Side-chain swaps in a minibinder against a putative bacterial methyltransferase

The starting design is a 64-residue minibinder with two main helices, and it has no reliably predicted position on its target. That target is a putative bacterial 3-demethylubiquinone-9 3-methyltransferase of the glyoxalase superfamily, possibly just one domain of the protein.

Target sequence: MTTINPALLYGGNAEEALDYYSSIFDDSEVLSADRWGPGFDTPEGTLLAATIRIGSLTFTLINGYDAGFTDSVSFQVSCADQAEVDYFWDALTKDGEESQCGWLHDRFGMAWQIVPVQMPGFLGDPDPARAQAAMQAMMGMKKLVIADFESAMDAVGA

Starting design: MTDEELARARLVRTHSQQYAGWFVEGSGLPVDEVYEIFRDAFLDVMRERYGEDEVDDDLFDRFR

A model of the two together, with the target as the first chain:
Amino acid sequence: MTTINPALLYGGNAEEALDYYSSIFDDSEVLSADRWGPGFDTPEGTLLAATIRIGSLTFTLINGYDAGFTDSVSFQVSCADQAEVDYFWDALTKDGEESQCGWLHDRFGMAWQIVPVQMPGFLGDPDPARAQAAMQAMMGMKKLVIADFESAMDAVGA
Amino acid sequence: MTDEELARARLVRTHSQQYAGWFVEGSGLPVDEVYEIFRDAFLDVMRERYGEDEVDDDLFDRFR
Repeated sequence: MTTINPALLYGGNAEEALDYYSSIFDDSEVLSADRWGPGFDTPEGTLLAATIRIGSLTFTLINGYDAGFTDSVSFQVSCADQAEVDYFWDALTKDGEESQCGWLHDRFGMAWQIVPVQMPGFLGDPDPARAQAAMQAMMGMKKLVIADFESAMDAVGA
Repeated sequence: MTDEELARARLVRTHSQQYAGWFVEGSGLPVDEVYEIFRDAFLDVMRERYGEDEVDDDLFDRFR
């Protein structure tokens, strides 16, 4: 069976990334880790490449040169409730950077989106005034806060 | 606006565009009307964040 898996290039810190993602995602498993042997300029035991399953995806993390990550690729984490949103937001922004509208860059510059599963209901509300209130609230957020969507929508007509 | 601020504003516009389909579907409004709502909301938020004089009316369309 043909499979497609993301491969992420890190500028020498792929082992830190591997350990970090393993600690954040309970549903994860390191599948392989290849390391430099003795006799090279790169220190023995330095990670060369690894694979890790996170949820339904298998990632290859490559230790290479610092090409940098861009917002052209991001990984969306679908969260069941605010507790999950808060957990992943706090964990992935640690030593990273909050961005806008549920986006963040982790400490390696990789882009993630932390999105509650309620979002289609908010933005697709059949009352256009409520959906507009939700859209405007979302535009003003960094971390997405379910209660703030609900408050903005409930204020319509109040 | 600095280059960094413009990059942040572009992300807000782009991410909001990601969800525009749900808005069209849920509201039943014509796409033109949804576009105006989306544009106006974006400009309001950017002006609140960066100041009225810092955000031109054409900022939304510049990121098209």

Every structure and outcome here comes from computation, and none has been checked at the bench. Each candidate is made from, and compared with, the best design so far, called the parent. Swaps always refer to binder residues.

What does S16A do? It removes the hydroxyl from Ser16 in helix 1, which has no assignable partner while the binder's position is uncertain.

Prediction: The candidate underperforms in silico and is dropped. It has no dependable placement either, so contacts cannot explain the difference.

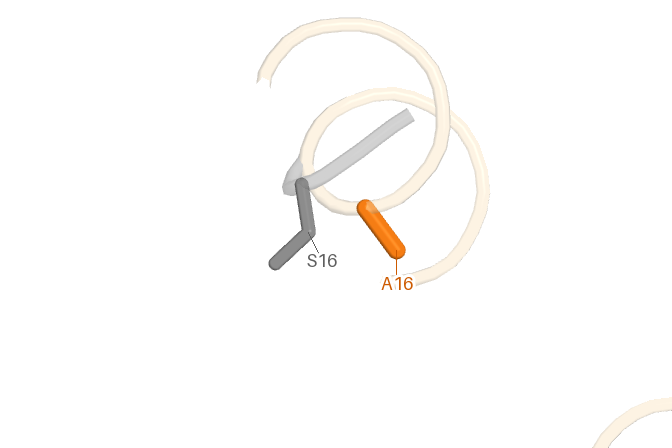
S16A with the old binder laid onto the new pose, the old side chain gray and the new one orange; target residues, blue in these close-ups, are too distant to be drawn. These views use one predicted model apiece and draw its polar contacts as dashes; a bond that most other predictions lack is treated as absent in the text.

How does W22F fare? It puts a smaller aromatic ring in place of Trp22 in helix 1, whose partners are likewise unknown.

Prediction: This swap underperforms, and Trp22 stays. The binder still finds no settled position, leaving the cause unclear.

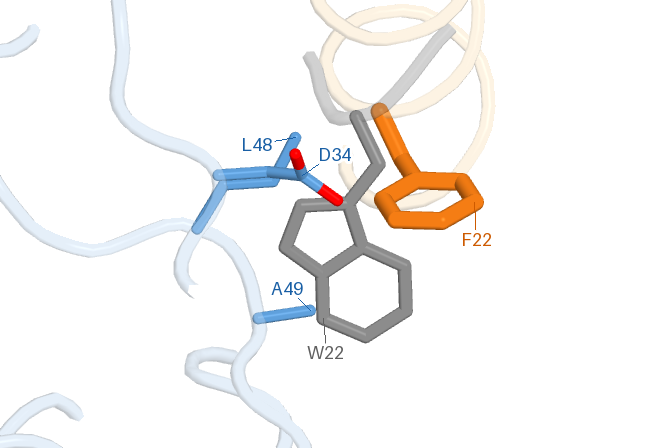
W22F with the old binder laid onto the new pose, shown with target Asp34, Leu48 and Ala49.

What follows from F42I? Phe42 in helix 2, also without known partners, trades its ring for a branched aliphatic side chain.

Prediction: Ile42 underperforms in silico and is discarded. Placement remains uncertain, so there are no contacts to interpret.

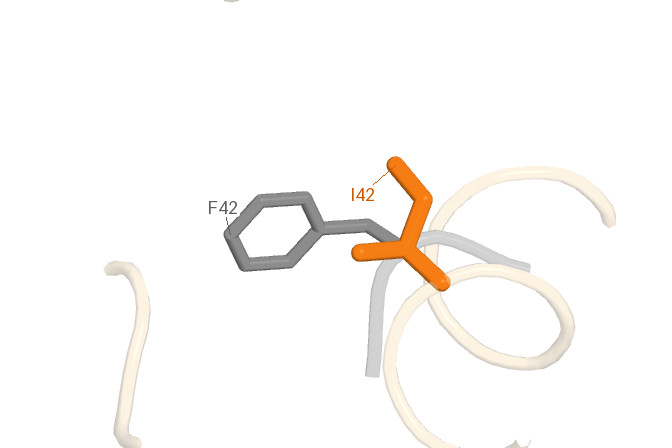
F42I with the old binder laid onto the new pose, and no target residue near enough to draw.

What is the effect of S27T? It adds a methyl group to Ser27 at the end of helix 1, another residue with no defined target contact.

Prediction: S27T is predicted to stabilize the complex, and the candidate becomes the parent. The binder now has a credible pose, with Thr27 resting against target Pro128. The methyl may supply a little nonpolar surface for the proline ring, though one contact hardly explains the whole change.

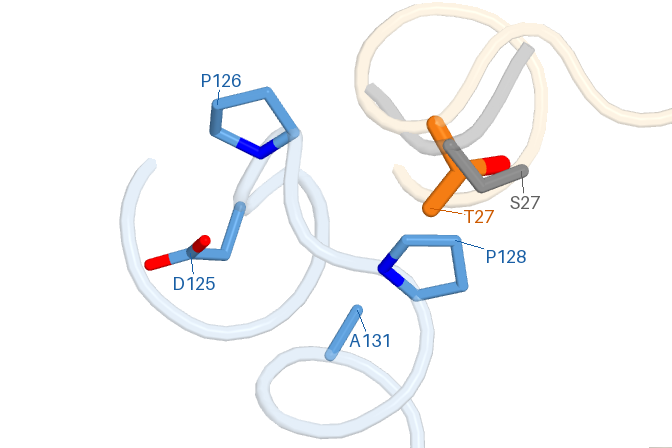
S27T with target Asp125, Pro126, Pro128 and Ala131.

How does F42W/D44A compare? In helix 2, Phe42 lies against target Met139, while Asp44 only grazes target Gln136.

Prediction: The pair performs about as well as the parent and is not kept. Trp42 and Ala44 make much the same contacts as before, and binder Leu11 loses its packing against target Gln100. Both swaps could be neutral, or their effects could cancel.

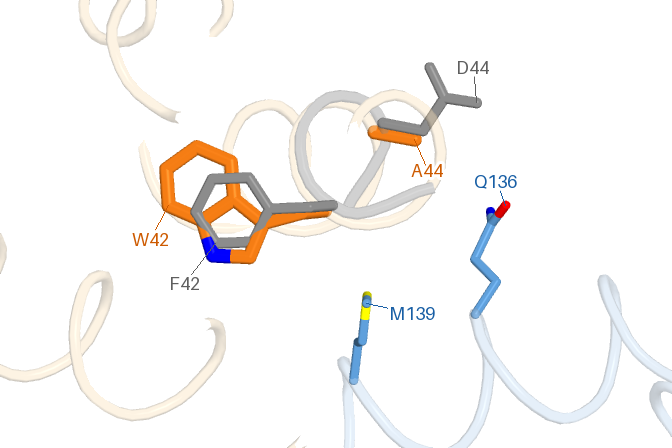
F42W/D44A with target Gln136 and Met139.

What about I37L, which moves the side-chain branch of Ile37, a helix 2 residue touching target Gln132?

Prediction: The complex is essentially unchanged in predicted stability, so Ile37 remains. Leu37 still meets target Gln132 and adds a hydrogen bond to it involving the backbone, without evident benefit. Either aliphatic shape seems acceptable here.

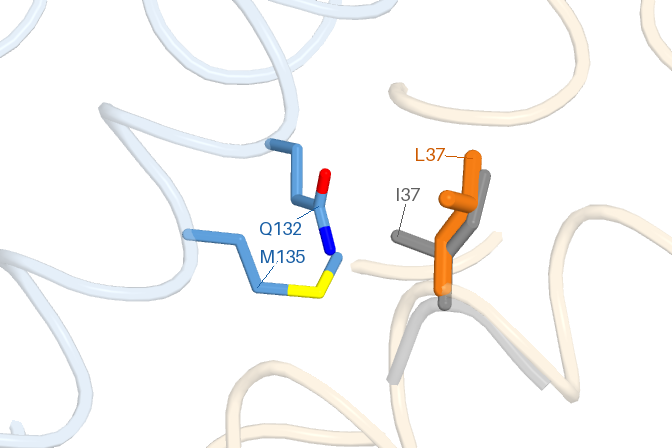
I37L with target Gln132 and Met135.

What happens with G26D? It places an acidic side chain on Gly26, late in helix 1, which brushes target Gly124, Asp125 and Pro126.

Prediction: G26D is predicted to destabilize the complex and is rejected. The binder no longer has a dependable pose. A side chain may crowd this close approach to the target, and repulsion from target Asp125 could add to the cost.

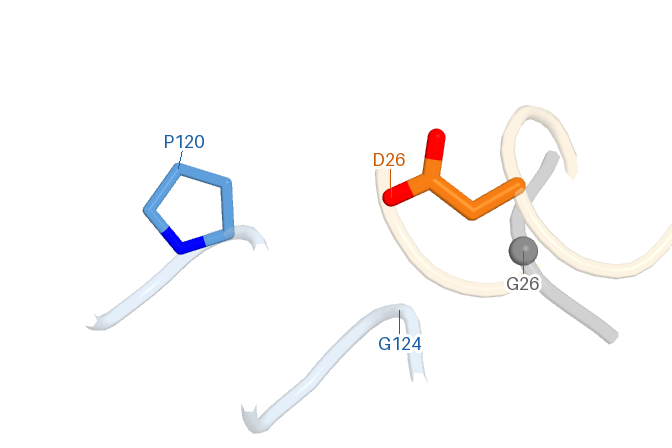
G26D with the candidate laid onto the parent's pose, shown with target Pro120 and Gly124.

How does L11R/G26D fare? It combines that aspartate, at the glycine near target Gly124, with an arginine replacing Leu11, which leans on target Gln100 from helix 1.

Prediction: The candidate underperforms in silico and is set aside. Its placement is again uncertain. Since G26D does that alone, the result says little about Arg11.

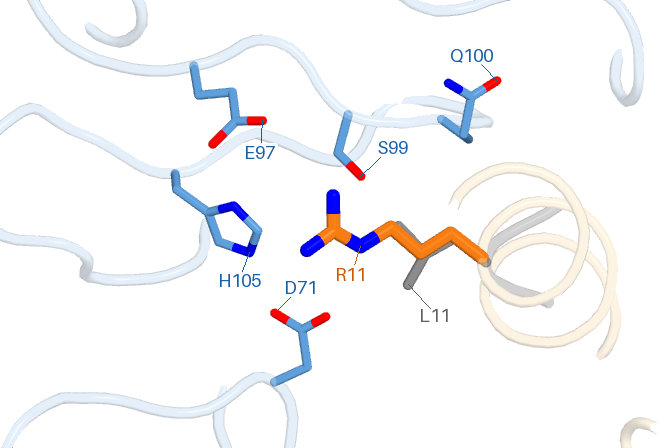
The L11R swap with target Asp71, Glu97, Ser99, Gln100 and His105.

What does Q18A do? Gln18 in helix 1 hydrogen-bonds to Gln76 and Gln113 on the target's strands, and alanine has no polar side chain.

Prediction: Ala18 outperforms the parent and is carried forward. It makes only glancing contact with target Trp103 and Gln113, but its neighbours gain. Binder His15 now meets target Asp71 and forms a backbone hydrogen bond with target Trp103, while binder Tyr19 hydrogen-bonds to the backbone of target Cys101. Binder Phe23 and Thr27 lose their packing against target Gln132 and Pro128, respectively. The shorter side chain probably lets the helix settle differently, which seems worth more than the glutamine's hydrogen bonds.

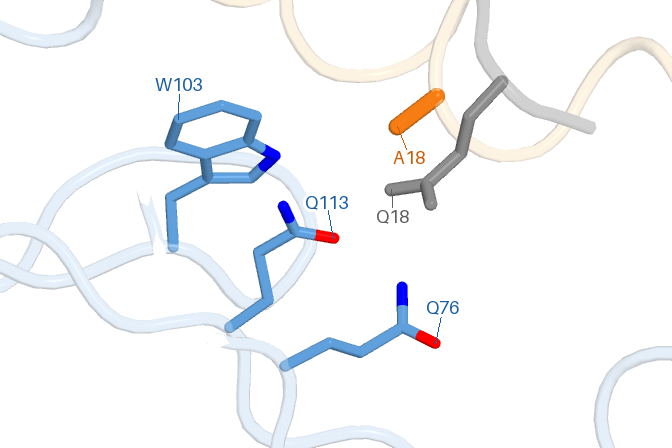
Q18A with target Gln76, Trp103 and Gln113.

What comes of G26K? Gly26, still skimming target Gly124, Asp125 and Pro126, receives a long, positively charged side chain.

Prediction: A large destabilization of the complex is predicted, and Gly26 stays. Lys26 presses against target Gly124 and binder Ala41 gains contact with target Met139, but binder Tyr19 and Leu29 come away from target Leu123 and Pro128, respectively. With both charges unfavorable at position 26, lack of room is the likelier common cause.

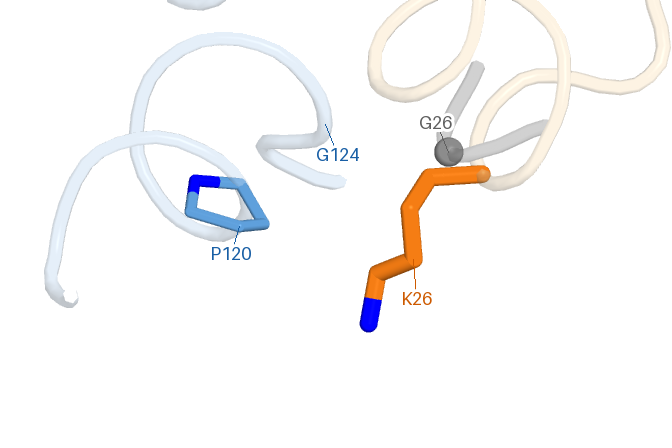
G26K with target Pro120 and Gly124.

How does L11E compare? In the current parent, Leu11 makes only faint contact with target Asp71, Ser99 and Gln100, and the swap makes it acidic.

Prediction: L11E is predicted to stabilize the complex and joins the parent. Glu11 hydrogen-bonds to target Ser99 and lies against target Gln100. This polar patch plausibly suits a hydrogen-bond acceptor better than a loosely engaged leucine, despite the nearby acidic target Asp71.

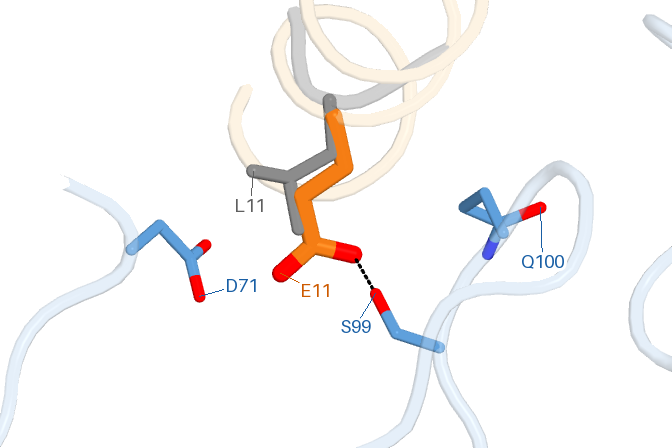
L11E with target Asp71, Ser99 and Gln100.

What is the effect of H15I? His15 in helix 1 touches target Asp71, Gln100, Cys101 and Trp103, hydrogen-bonds to target Ser99, and has a backbone hydrogen bond with target Trp103.

Prediction: The candidate underperforms by a wide margin, so His15 is retained. Ile15 still touches target Gln100, Cys101 and Trp103, but both hydrogen bonds and the Asp71 contact vanish. Binder Ser16 loses target Met138, and binder Tyr19 loses its packing and hydrogen bond with target Cys101. A new hydrogen bond from binder Arg49 to the backbone of target Met139 does not compensate. Histidine's flat, polar ring appears to hold this whole stretch in place.

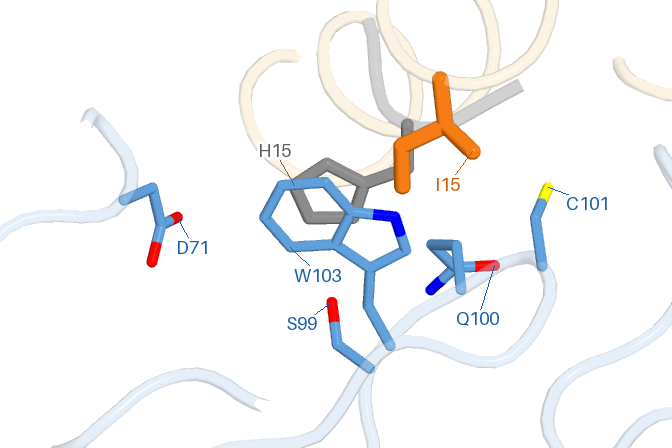
H15I with target Asp71, Ser99, Gln100, Cys101 and Trp103.

What does D44A do by itself? Asp44 in helix 2 still just grazes target Gln136.

Prediction: This candidate outperforms the parent in silico and replaces it. Ala44 touches target Gln136 just as lightly, while binder Phe23 gains contact with target Leu123. Local contacts explain little, but alanine favors a helix more than aspartate does, which may help. The neutral result for F42W/D44A came on a different parent, so it does not prove that Trp42 masks a gain.

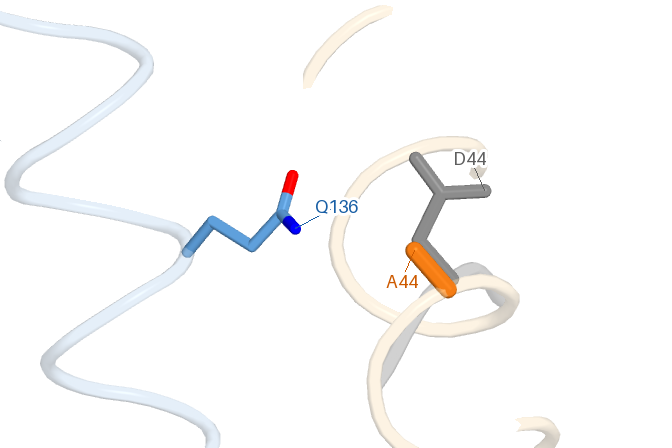
D44A with target Gln136.

How does R8F/R49K fare? Arg8 in helix 1 lightly touches target Gln100, and Arg49 in helix 2 hydrogen-bonds to the same residue.

Prediction: Together the swaps are predicted to destabilize the complex, and neither is kept. Phe8 settles against target Gln100, Lys49 has no consistent partner, and binder His15 loses contact with target Asp71. Lysine preserves the charge but may lack arginine's reach and hydrogen-bonding geometry, although the two swaps cannot be judged separately.

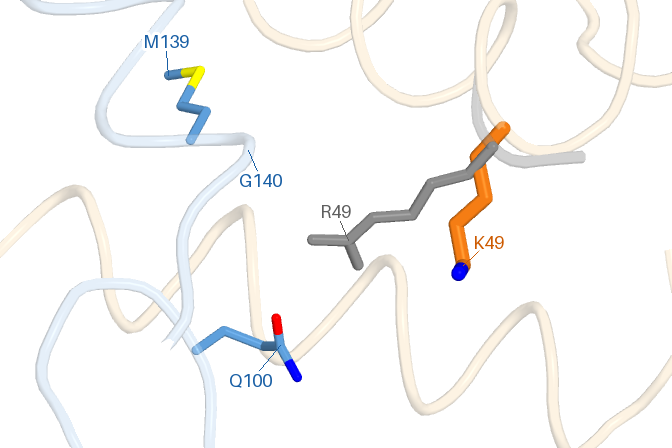
The R49K swap with target Gln100, Met139 and Gly140.

What follows from F23A/F38M? Phe23 in helix 1 contacts target Leu123, Ala131 and Met135, while Phe38 in helix 2 contacts target Met135 and Met139.

Prediction: The pair outperforms in silico, and both swaps pass into the parent. Ala23 retains only target Leu123, and Met38 keeps both methionines. Binder Thr27 gains a backbone-to-backbone hydrogen bond with target Gly124, and binder Ala41 and Ala44 close onto target Met135 and Gln136, respectively. Binder Trp22 loses contact with target Leu123. Removing two bulky rings may let the helices sit closer to the target, but neither swap can take the credit alone.

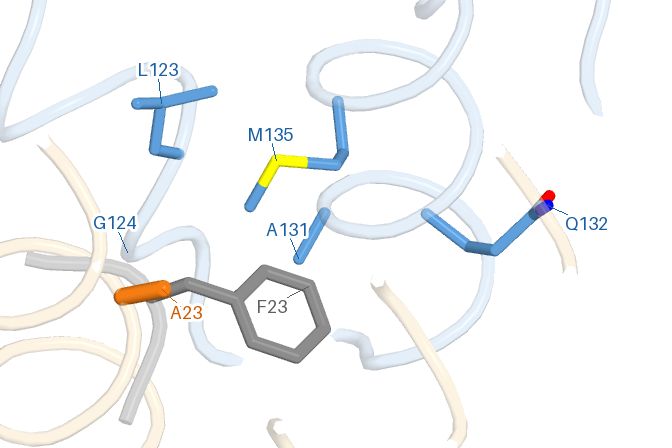
The F23A swap with target Leu123, Gly124, Ala131, Gln132 and Met135.

What about V31S, which gives a small polar side chain to Val31, a helix 2 residue with no consistent target contact?

Prediction: The candidate is about level with the parent, and Val31 stays. Ser31 finds no regular partner either, as expected of a position outside the interface.

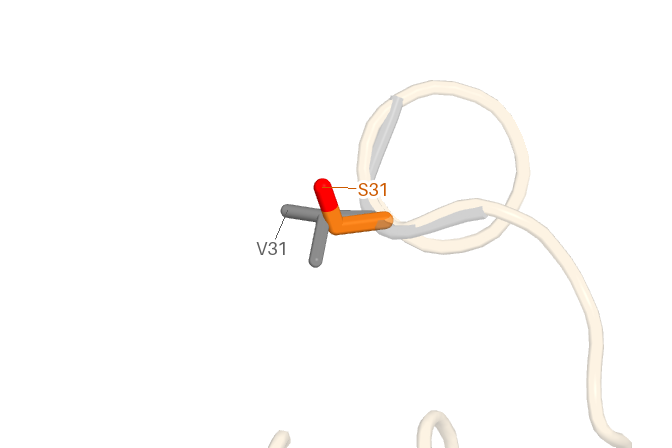
V31S, with no target residue near enough to draw.

How does A41Q/R49Q compare? In helix 2, Ala41 nestles against target Met135 and Gln136, and Arg49 hydrogen-bonds to target Gln100.

Prediction: This pair is predicted to destabilize the complex and is discarded. Gln41 contacts target Gln132 and Gln136 but not Met135, while Gln49 loses the hydrogen bond and merely brushes target Gly140. Binder His15, Leu29 and Met38 lose their packing against target Cys101, Pro128 and Met135, respectively, and binder Glu11 comes close to the like-charged target Asp71. Extra bulk at 41, the lost arginine, or both could be responsible.

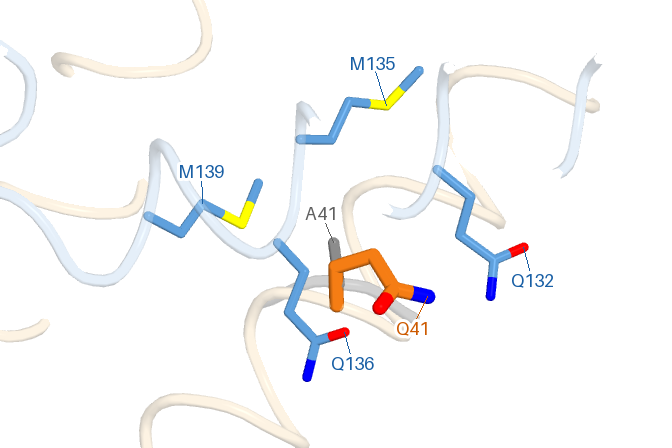
The A41Q swap with target Gln132, Met135, Gln136 and Met139.

The best design overall carries L11E/Q18A/F23A/S27T/F38M/D44A. It far outperforms the starting design in silico, and its interface is predicted with confidence.

Final design: MTDEELARAREVRTHSQAYAGWAVEGTGLPVDEVYEIMRDAFLAVMRERYGEDEVDDDLFDRFR

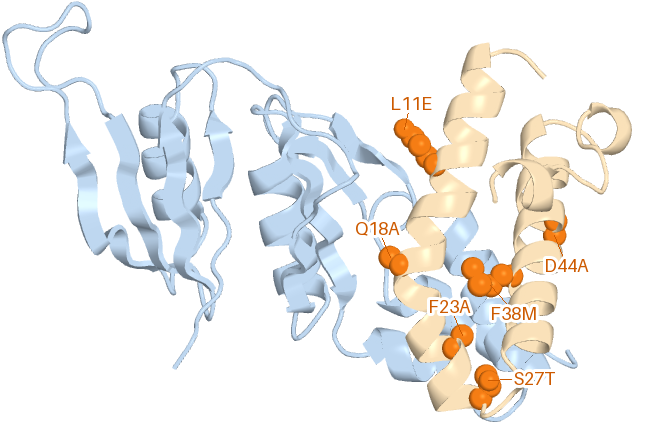
The whole final complex, with the target pale blue, the binder pale orange and the side chains that differ from the start as orange spheres.

Against this target, the predictions favor polar anchoring at the strands and loop around target Ser99 to Trp103. Binder His15 is the clearest case, supplying packing and hydrogen bonds that isoleucine cannot match. Binder Tyr19 hydrogen-bonds to the backbone of target Cys101 and also reaches target Val115, Met119, Leu123 and Met138, with binder Trp22 covering target Val115, Met119 and Pro120 beside it. Binder Arg49 hydrogen-bonds to target Gln100, though its value is never tested alone. Glutamate is favored over leucine at binder position 11, even if it is not among the main contacts of the final model.

On the target's helices, the predictions favor close, largely nonpolar packing. Binder Val12, Ser16, Met38, Phe42 and Val45 gather around target Met139, while binder Ile37, Ala41 and Ala44 line target Gln132, Met135 and Gln136. Binder Thr27 meets target Gly124, and binder Leu29 rests on target Pro128.

Small residues appear to make that fit possible: glycine at binder position 26, alanine at 18 and 44, and alanine at 23 together with methionine at 38. The predictions argue against adding a charged side chain at 26, replacing His15 with a purely nonpolar residue, and, less certainly, enlarging Ala41 or giving up Arg49.